Our starting design is a 68-residue minibinder that sits with two of its strands paired against strands of its target, a BsuPI domain-containing intracellular proteinase inhibitor protein from Shewanella. All structures are predicted, and every effect on binding is judged from those models, without measurement.

Target: MKRFIGCLSLLLVGCSATSTDVTAQNSKEAAAEVKPVMQAKTIMLGAGVSTMAETLLVGFLEAKEYTDPSKAMSLTHTVTNSQSRSVNLRFNSGMTADLWLYDPKGQKVWSSSQDMMYTQALRDVTLAPAQTIKSRFSVPAAIMEKVSGPGYRFEVKFAGKAEGSSLPLINAGSTPLIVK

Starting design: MIRIDIYILDKNNNVLEKYELVAKDKKELDKMLFTYVPKSEKDYYIEMMVKYAGVYKSGRFLFFVEKQ

Co-folded model of the target and the binder:
Amino acid sequence: MKRFIGCLSLLLVGCSATSTDVTAQNSKEAAAEVKPVMQAKTIMLGAGVSTMAETLLVGFLEAKEYTDPSKAMSLTHTVTNSQSRSVNLRFNSGMTADLWLYDPKGQKVWSSSQDMMYTQALRDVTLAPAQTIKSRFSVPAAIMEKVSGPGYRFEVKFAGKAEGSSLPLINAGSTPLIVK
Amino acid sequence: MIRIDIYILDKNNNVLEKYELVAKDKKELDKMLFTYVPKSEKDYYIEMMVKYAGVYKSGRFLFFVEKQ
């Protein structure tokens, strides 16, 4: 009846063999209950996902290095269903995602939606395992001319909703602005 | 050559740690793992940036501490 110490704070052991529950219980952390359990995260760098799912969908924001201040900057957001099952998404309008630009103080200074008009039609999309949704953005040159100094950041606001998961829907598609 | 920058961030986007990695090509990148053990409850995000051929791809992941 000992309350654990457990968690997997454990560890000994040939994880190859001892990642079984026995090993998990063999770590003796006669815990002072003061400490929270710290769990390692492993990211597969080619896929950009954890070995434990953090979100229902996985999002990445891509950009080419911006080198010409007289031109618009292009970005692409890619959303992937990393689940082994289909995910049903609902969009409340023609907007799939919105791109926000933040200044160094964290204040929003532009968004792609402010320059667009959207239908108000509901859309249901079924995203199969490994299937993606891409959104392309163009930041006007007039906006890029106002960017001064480091600390500007893009963030994508994905507009899809999914039913009933204990996981957050999607990780942030976010990147510092990189100017060459 | 593919560059990978990994940032450990707090909730306010302050950089707590940075790791710089390099892969020769996509094949090597697809085999590479990065394992991080939290050092405190301030560790809130892992942000990864992959840079190749003038294109960068980035995202961040919520990092959390599991309690008993």

Binder strand 3 runs along target Lys41 to Ile43, and strand 5 pairs with target Leu61, Ala63 and Ala172. Each variant mutates the binder and is compared with the parent sequence, our best so far.

We begin with leucine 33 to glutamate, valine 37 to threonine and glycine 54 to leucine. The originals touch target Thr42 and Met44, Ala40, and Glu65, respectively. Predicted affinity decreases sharply. No reliable pose emerges, so we cannot single out a cause.

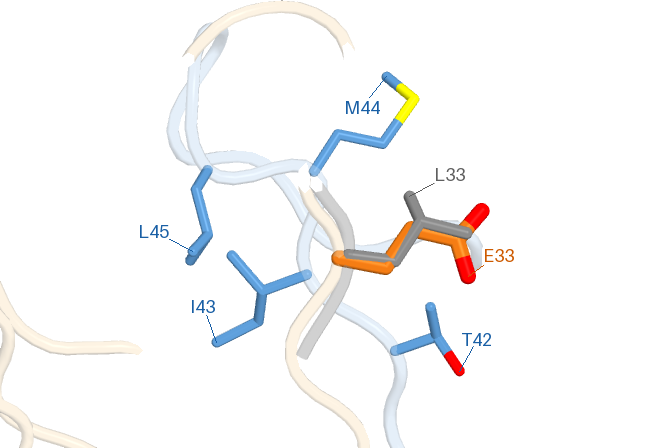
Leucine 33 to glutamate near target Thr42 and Met44, overlaid on the parent's pose, with the old side chain gray, the new orange and target residues blue. Here and below, any dashes link polar atoms that lie close in one sampled model; a bond that most other predictions lack is treated as absent in the text.

Now pair leucine 33 to glutamate with glutamate 41 to leucine and valine 55 to lysine. Glu41 grazes target Pro36 and Met38, and Val55 grazes target Ala63 and Lys64. Modelled binding is weaker. Lys55 forms a salt bridge with target Glu54, but the binder shifts and its Glu47 loses the bridge to target Arg153, perhaps a poor trade.

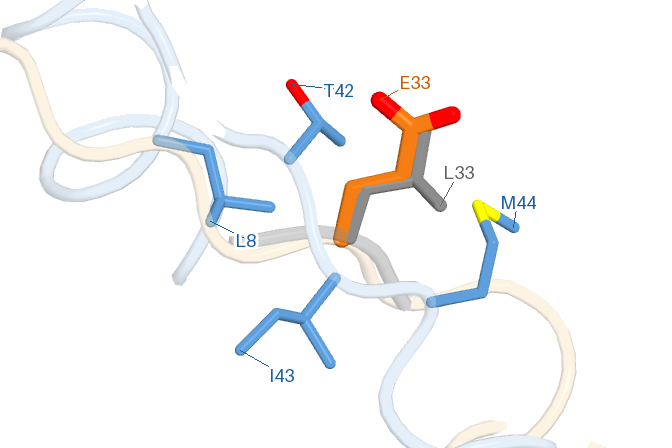
Leucine 33 to glutamate near target Thr42 and Met44, with the parent overlaid on the new pose.

Next come leucine 29 to methionine, proline 38 to phenylalanine, glutamate 41 to aspartate and serine 58 to aspartate. Leu29 rests on target Leu45, Pro38 and Glu41 lie by target Met38, and Ser58 hydrogen-bonds to target Ser174. Predicted binding drops steeply, leaving no dependable pose. A charge may fit badly between strands at position 58.

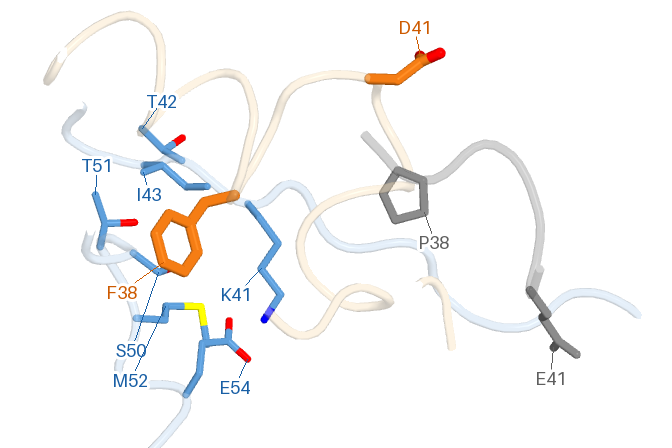
Proline 38 to phenylalanine and glutamate 41 to aspartate near target Lys41 and Met52, overlaid on the parent's pose.

Take arginine 3 to lysine, leucine 33 to glutamate and glycine 59 to glutamine. Arg3 has no steady partner, Leu33 lies on target Thr42 and Met44, and Gly59 brushes target Phe60. The computed complex is likely tighter, and this becomes the parent sequence. Glu33 keeps leucine's contacts, while Gln59 packs against target Phe60 and hydrogen-bonds to the backbone of target Gly48 and Gly59. Filling that space may help, though no mutation is isolated.

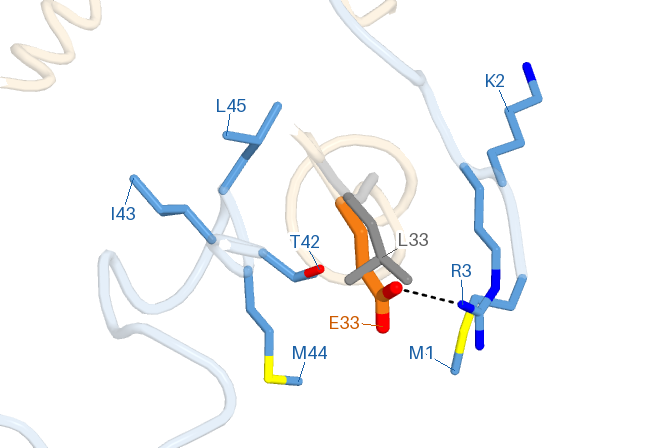
Leucine 33 to glutamate among target Arg3, Thr42 and Met44.

We try glutamate 33 to aspartate, tyrosine 36 to tryptophan and serine 58 to isoleucine. Glu33 touches target Thr42 and Met44, Tyr36 pairs with target Lys41, and Ser58 now hydrogen-bonds to target Thr175. According to the prediction, the binder holds its target less well. Asp33 and Trp36 preserve their contacts, but Ile58 has no hydroxyl for Thr175, a plausible cost.

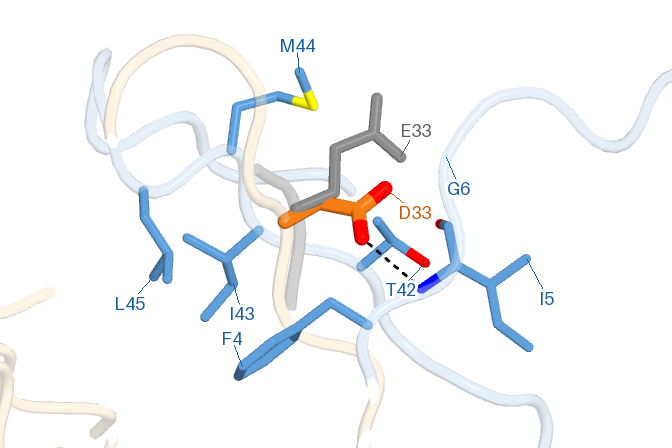
Glutamate 33 to aspartate near target Phe4, Thr42 and Met44.

Glutamate 33 to aspartate returns with asparagine 13 to arginine, tyrosine 36 to valine and valine 37 to leucine. Asn13 touches target Arg153, and the others line target Ala40 to Met44. Expected affinity decreases greatly, and the pose is uncertain. Arg13 might be repelled by target Arg153.

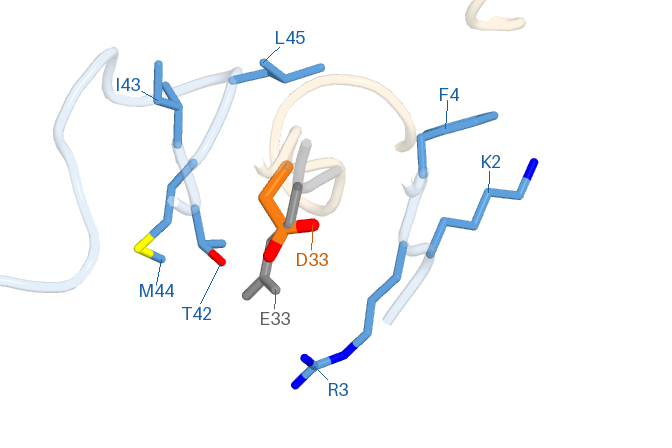
Glutamate 33 to aspartate near target Arg3 and Met44, overlaid on the parent's pose.

Consider asparagine 13 to glutamine, glutamate 47 to tryptophan, lysine 51 to methionine and tyrosine 56 to valine. Asn13 and Glu47 meet target Arg153, Lys51 skims target Ile178, and Tyr56 spreads across target Ala63 to Glu65, Thr175 and Ile178. Predicted binding is much weaker, with no trustworthy placement. Giving up both a salt bridge and a broad aromatic contact could explain it.

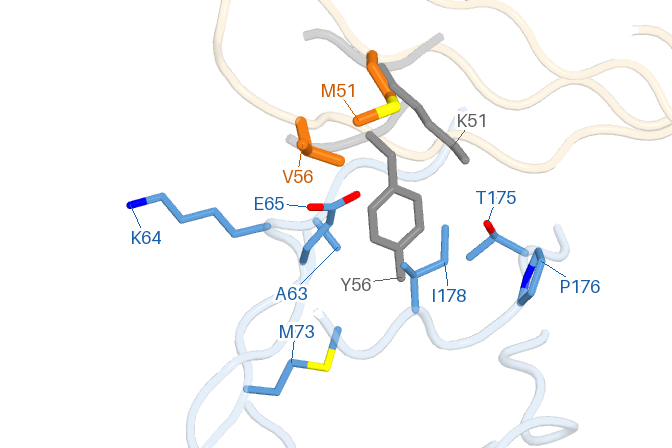
Tyrosine 56 to valine and lysine 51 to methionine near target Glu65 and Ile178, overlaid on the parent's pose.

Here we change methionines 48 and 49 to isoleucine, lysine 57 to tyrosine and serine 58 to threonine. In order, they touch target Leu45, Pro176, Phe60 and Thr175. Modelled binding falls a long way, and no pose is convincing. Three new side chains that branch near the backbone may crowd the interface.

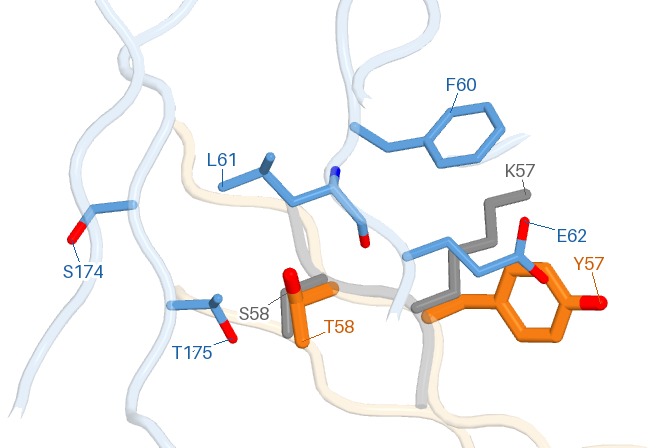
Lysine 57 to tyrosine and serine 58 to threonine near target Phe60 and Thr175, overlaid on the parent's pose.

Now for proline 38 to arginine, lysine 57 to arginine and glutamine 59 to serine. Pro38 contacts target Met38, while Lys57 and Gln59 share target Phe60. The predicted complex is likely looser. Arg38 gains a backbone bond to target Gln39 and Arg57 stays on Phe60, but Ser59 loses glutamine's hydrogen bonds, probably for lack of reach.

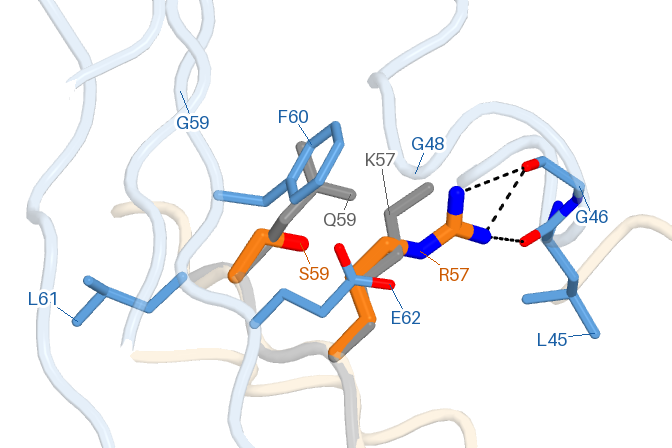
Glutamine 59 to serine and lysine 57 to arginine near target Gly48 and Phe60.

Another variant combines valine 37 to threonine, lysine 57 to arginine and leucine 62 to phenylalanine. These positions touch target Ala40, Phe60 and Lys41, respectively. The prediction has this binder holding the target better, so it becomes the parent sequence. Thr37 makes little contact, but Arg57 extends to target Glu62, a complementary charge, and Phe62 meets target Glu54 and Pro168. The gain may be shared.

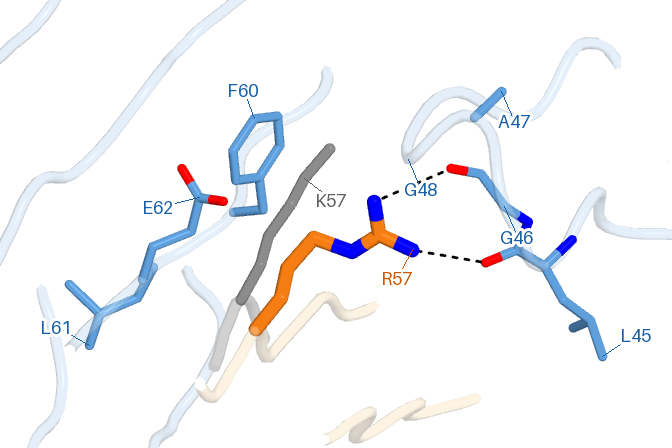
Lysine 57 to arginine near target Phe60 and Glu62.

We move to leucine 29 to histidine, methionine 49 to tryptophan, arginine 60 to methionine and glutamine 68 to tyrosine. The originals contact target Leu45, Pro176, Asn171 and, faintly, Val37. Computed affinity decreases markedly. Every new residue finds a partner, yet the binder shifts and its Glu47 and Ser58 lose hydrogen bonds to target Ser174. Bulky Trp49 might force that movement.

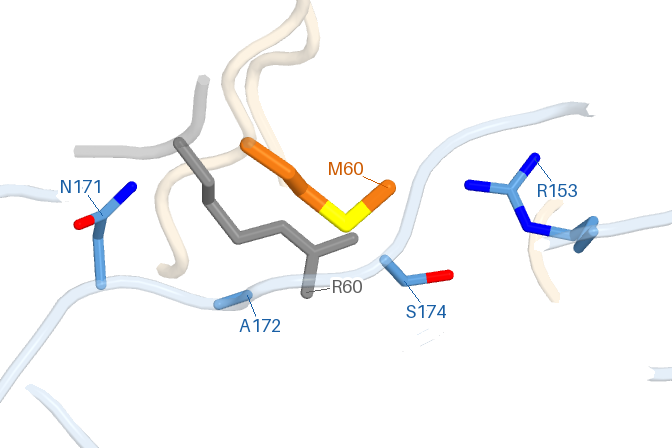
Arginine 60 to methionine near target Arg153, Asn171 and Ala172.

Next are tyrosine 56 to tryptophan, serine 58 to asparagine and phenylalanine 63 to glutamate. Tyr56 covers target Glu65 and Ile178, Ser58 bonds to target Ser174, and Phe63 nestles among target Lys41, Ile43 and Met52 to Glu54. Predicted binding is far weaker, without a credible pose. Glu63 would bring charge to a partly hydrophobic patch, and the larger residues may not fit.

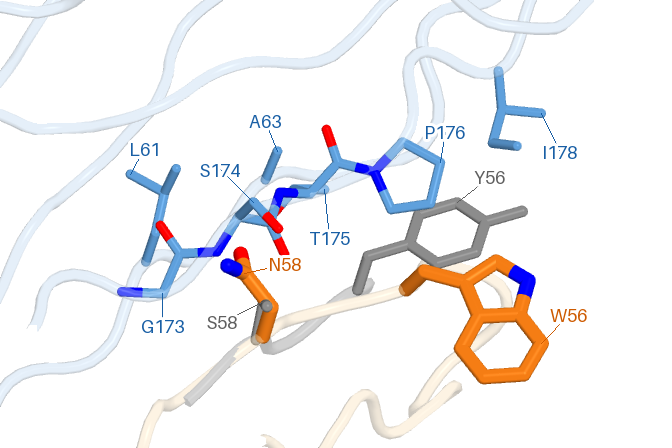
Serine 58 to asparagine and tyrosine 56 to tryptophan near target Ser174 and Ile178, overlaid on the parent's pose.

Then we have arginine 57 to tyrosine, serine 58 to threonine and phenylalanine 64 to valine. Arg57 spans target Phe60 and Glu62, Ser58 abuts target Ser174 and Thr175, and Phe64 touches target Glu54. Expected binding drops heavily, and the model cannot settle on a pose. Tyr57 and Thr58 have now fared badly together twice, so either may be responsible.

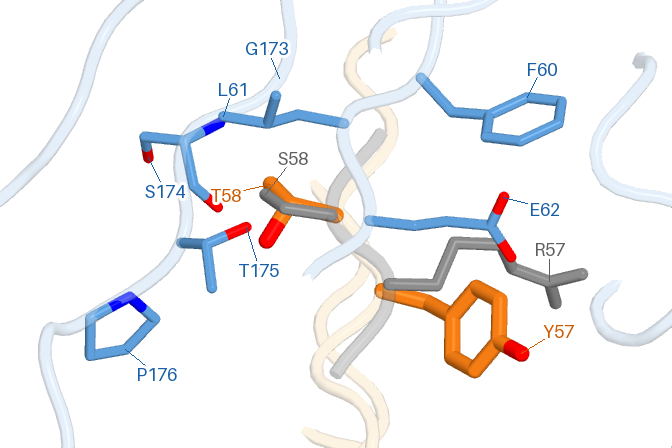
Arginine 57 to tyrosine and serine 58 to threonine near target Glu62 and Ser174, overlaid on the parent's pose.

Take glutamate 47 to lysine, tyrosine 56 to leucine and glutamate 66 to leucine. Glu47 bridges to target Arg153, Tyr56 lies on target Glu65 and Ile178, and Glu66 sits near the like-charged target Glu54. The modelled complex is likely much looser, its pose unresolved. Lys47 would turn attraction into repulsion, which may outweigh any relief at position 66.

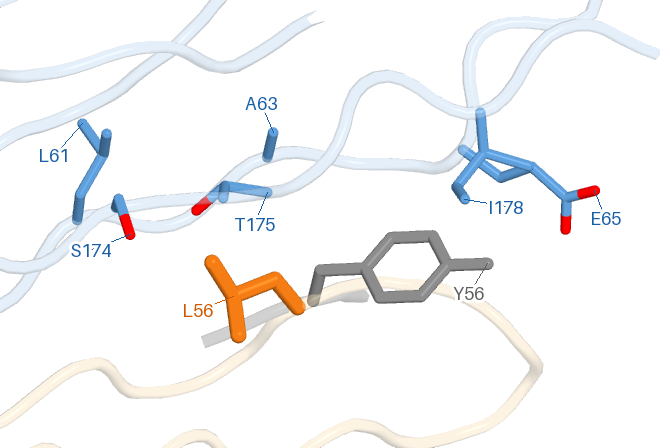
Tyrosine 56 to leucine near target Glu65 and Ile178, overlaid on the parent's pose.

Now consider aspartate 30 to asparagine, methionine 49 to leucine, glycine 54 to leucine and phenylalanine 61 to tyrosine. Asp30 grazes target Met44, Met49 rests on target Pro176, Gly54 pairs with target Glu65, and Phe61 touches target Ile43. By the prediction, the binder holds the target better, and we keep these mutations. Asn30 and Leu54 make only light contact, and Leu49 retains Pro176. Tyr61 stays on Ile43 and adds a hydrogen bond to target Thr51, a possible source of the gain.

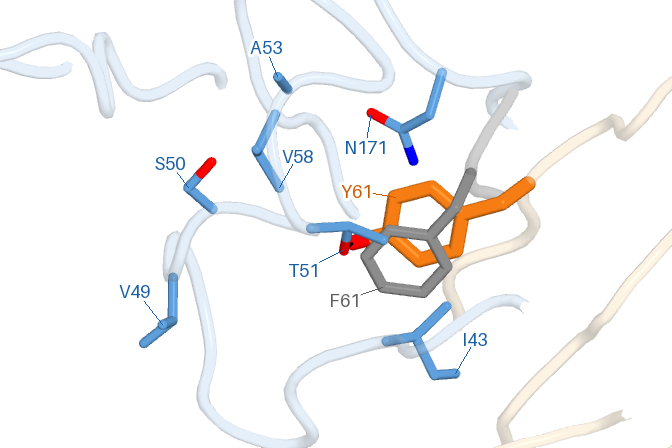
Phenylalanine 61 to tyrosine near target Ile43, Thr51 and Asn171.

That variant is our best overall, with a confidently modelled interface and far better predicted binding than the start. It contains all three mutations from our first variant, so a poor combination need not rule out its parts.

Final design: MIKIDIYILDKNNNVLEKYELVAKDKKELNKMEFTYTPKSEKDYYIEMLVKYALVYRSQRYFFFVEKQ

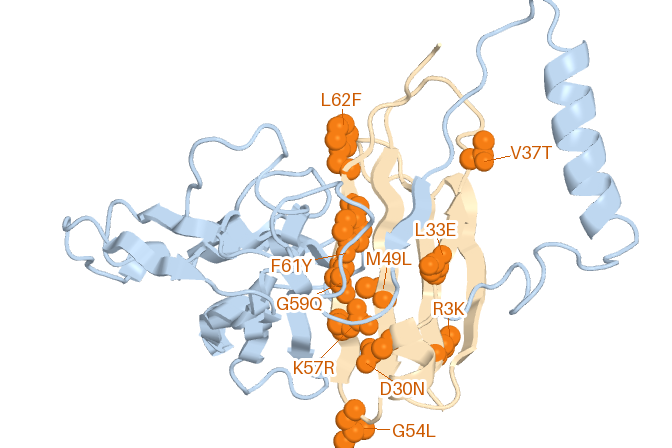
The final complex, target pale blue and binder pale orange, with side chains that differ from the start as orange spheres.

So what does this target want? The predictions favor backbone pairing through binder positions 34, 36, 56, 58 and 60, with hydrophobic side chains at 29, 32, 46, 48 and 63 covering target Leu45 and Ile43. They favor tyrosine at 56, a small serine at 58 and glutamate at 47 facing target Arg153. The best model also has Glu33 bridging to target Arg3, long polar residues at 57 and 59 over target Phe60, and Tyr61 bonding to target Thr51.

They disfavor enlarging Ser58, replacing Tyr56 or Glu47, shortening Glu33 or Gln59, and placing tyrosine at 57. Since mutations always came in groups, each preference remains an inference.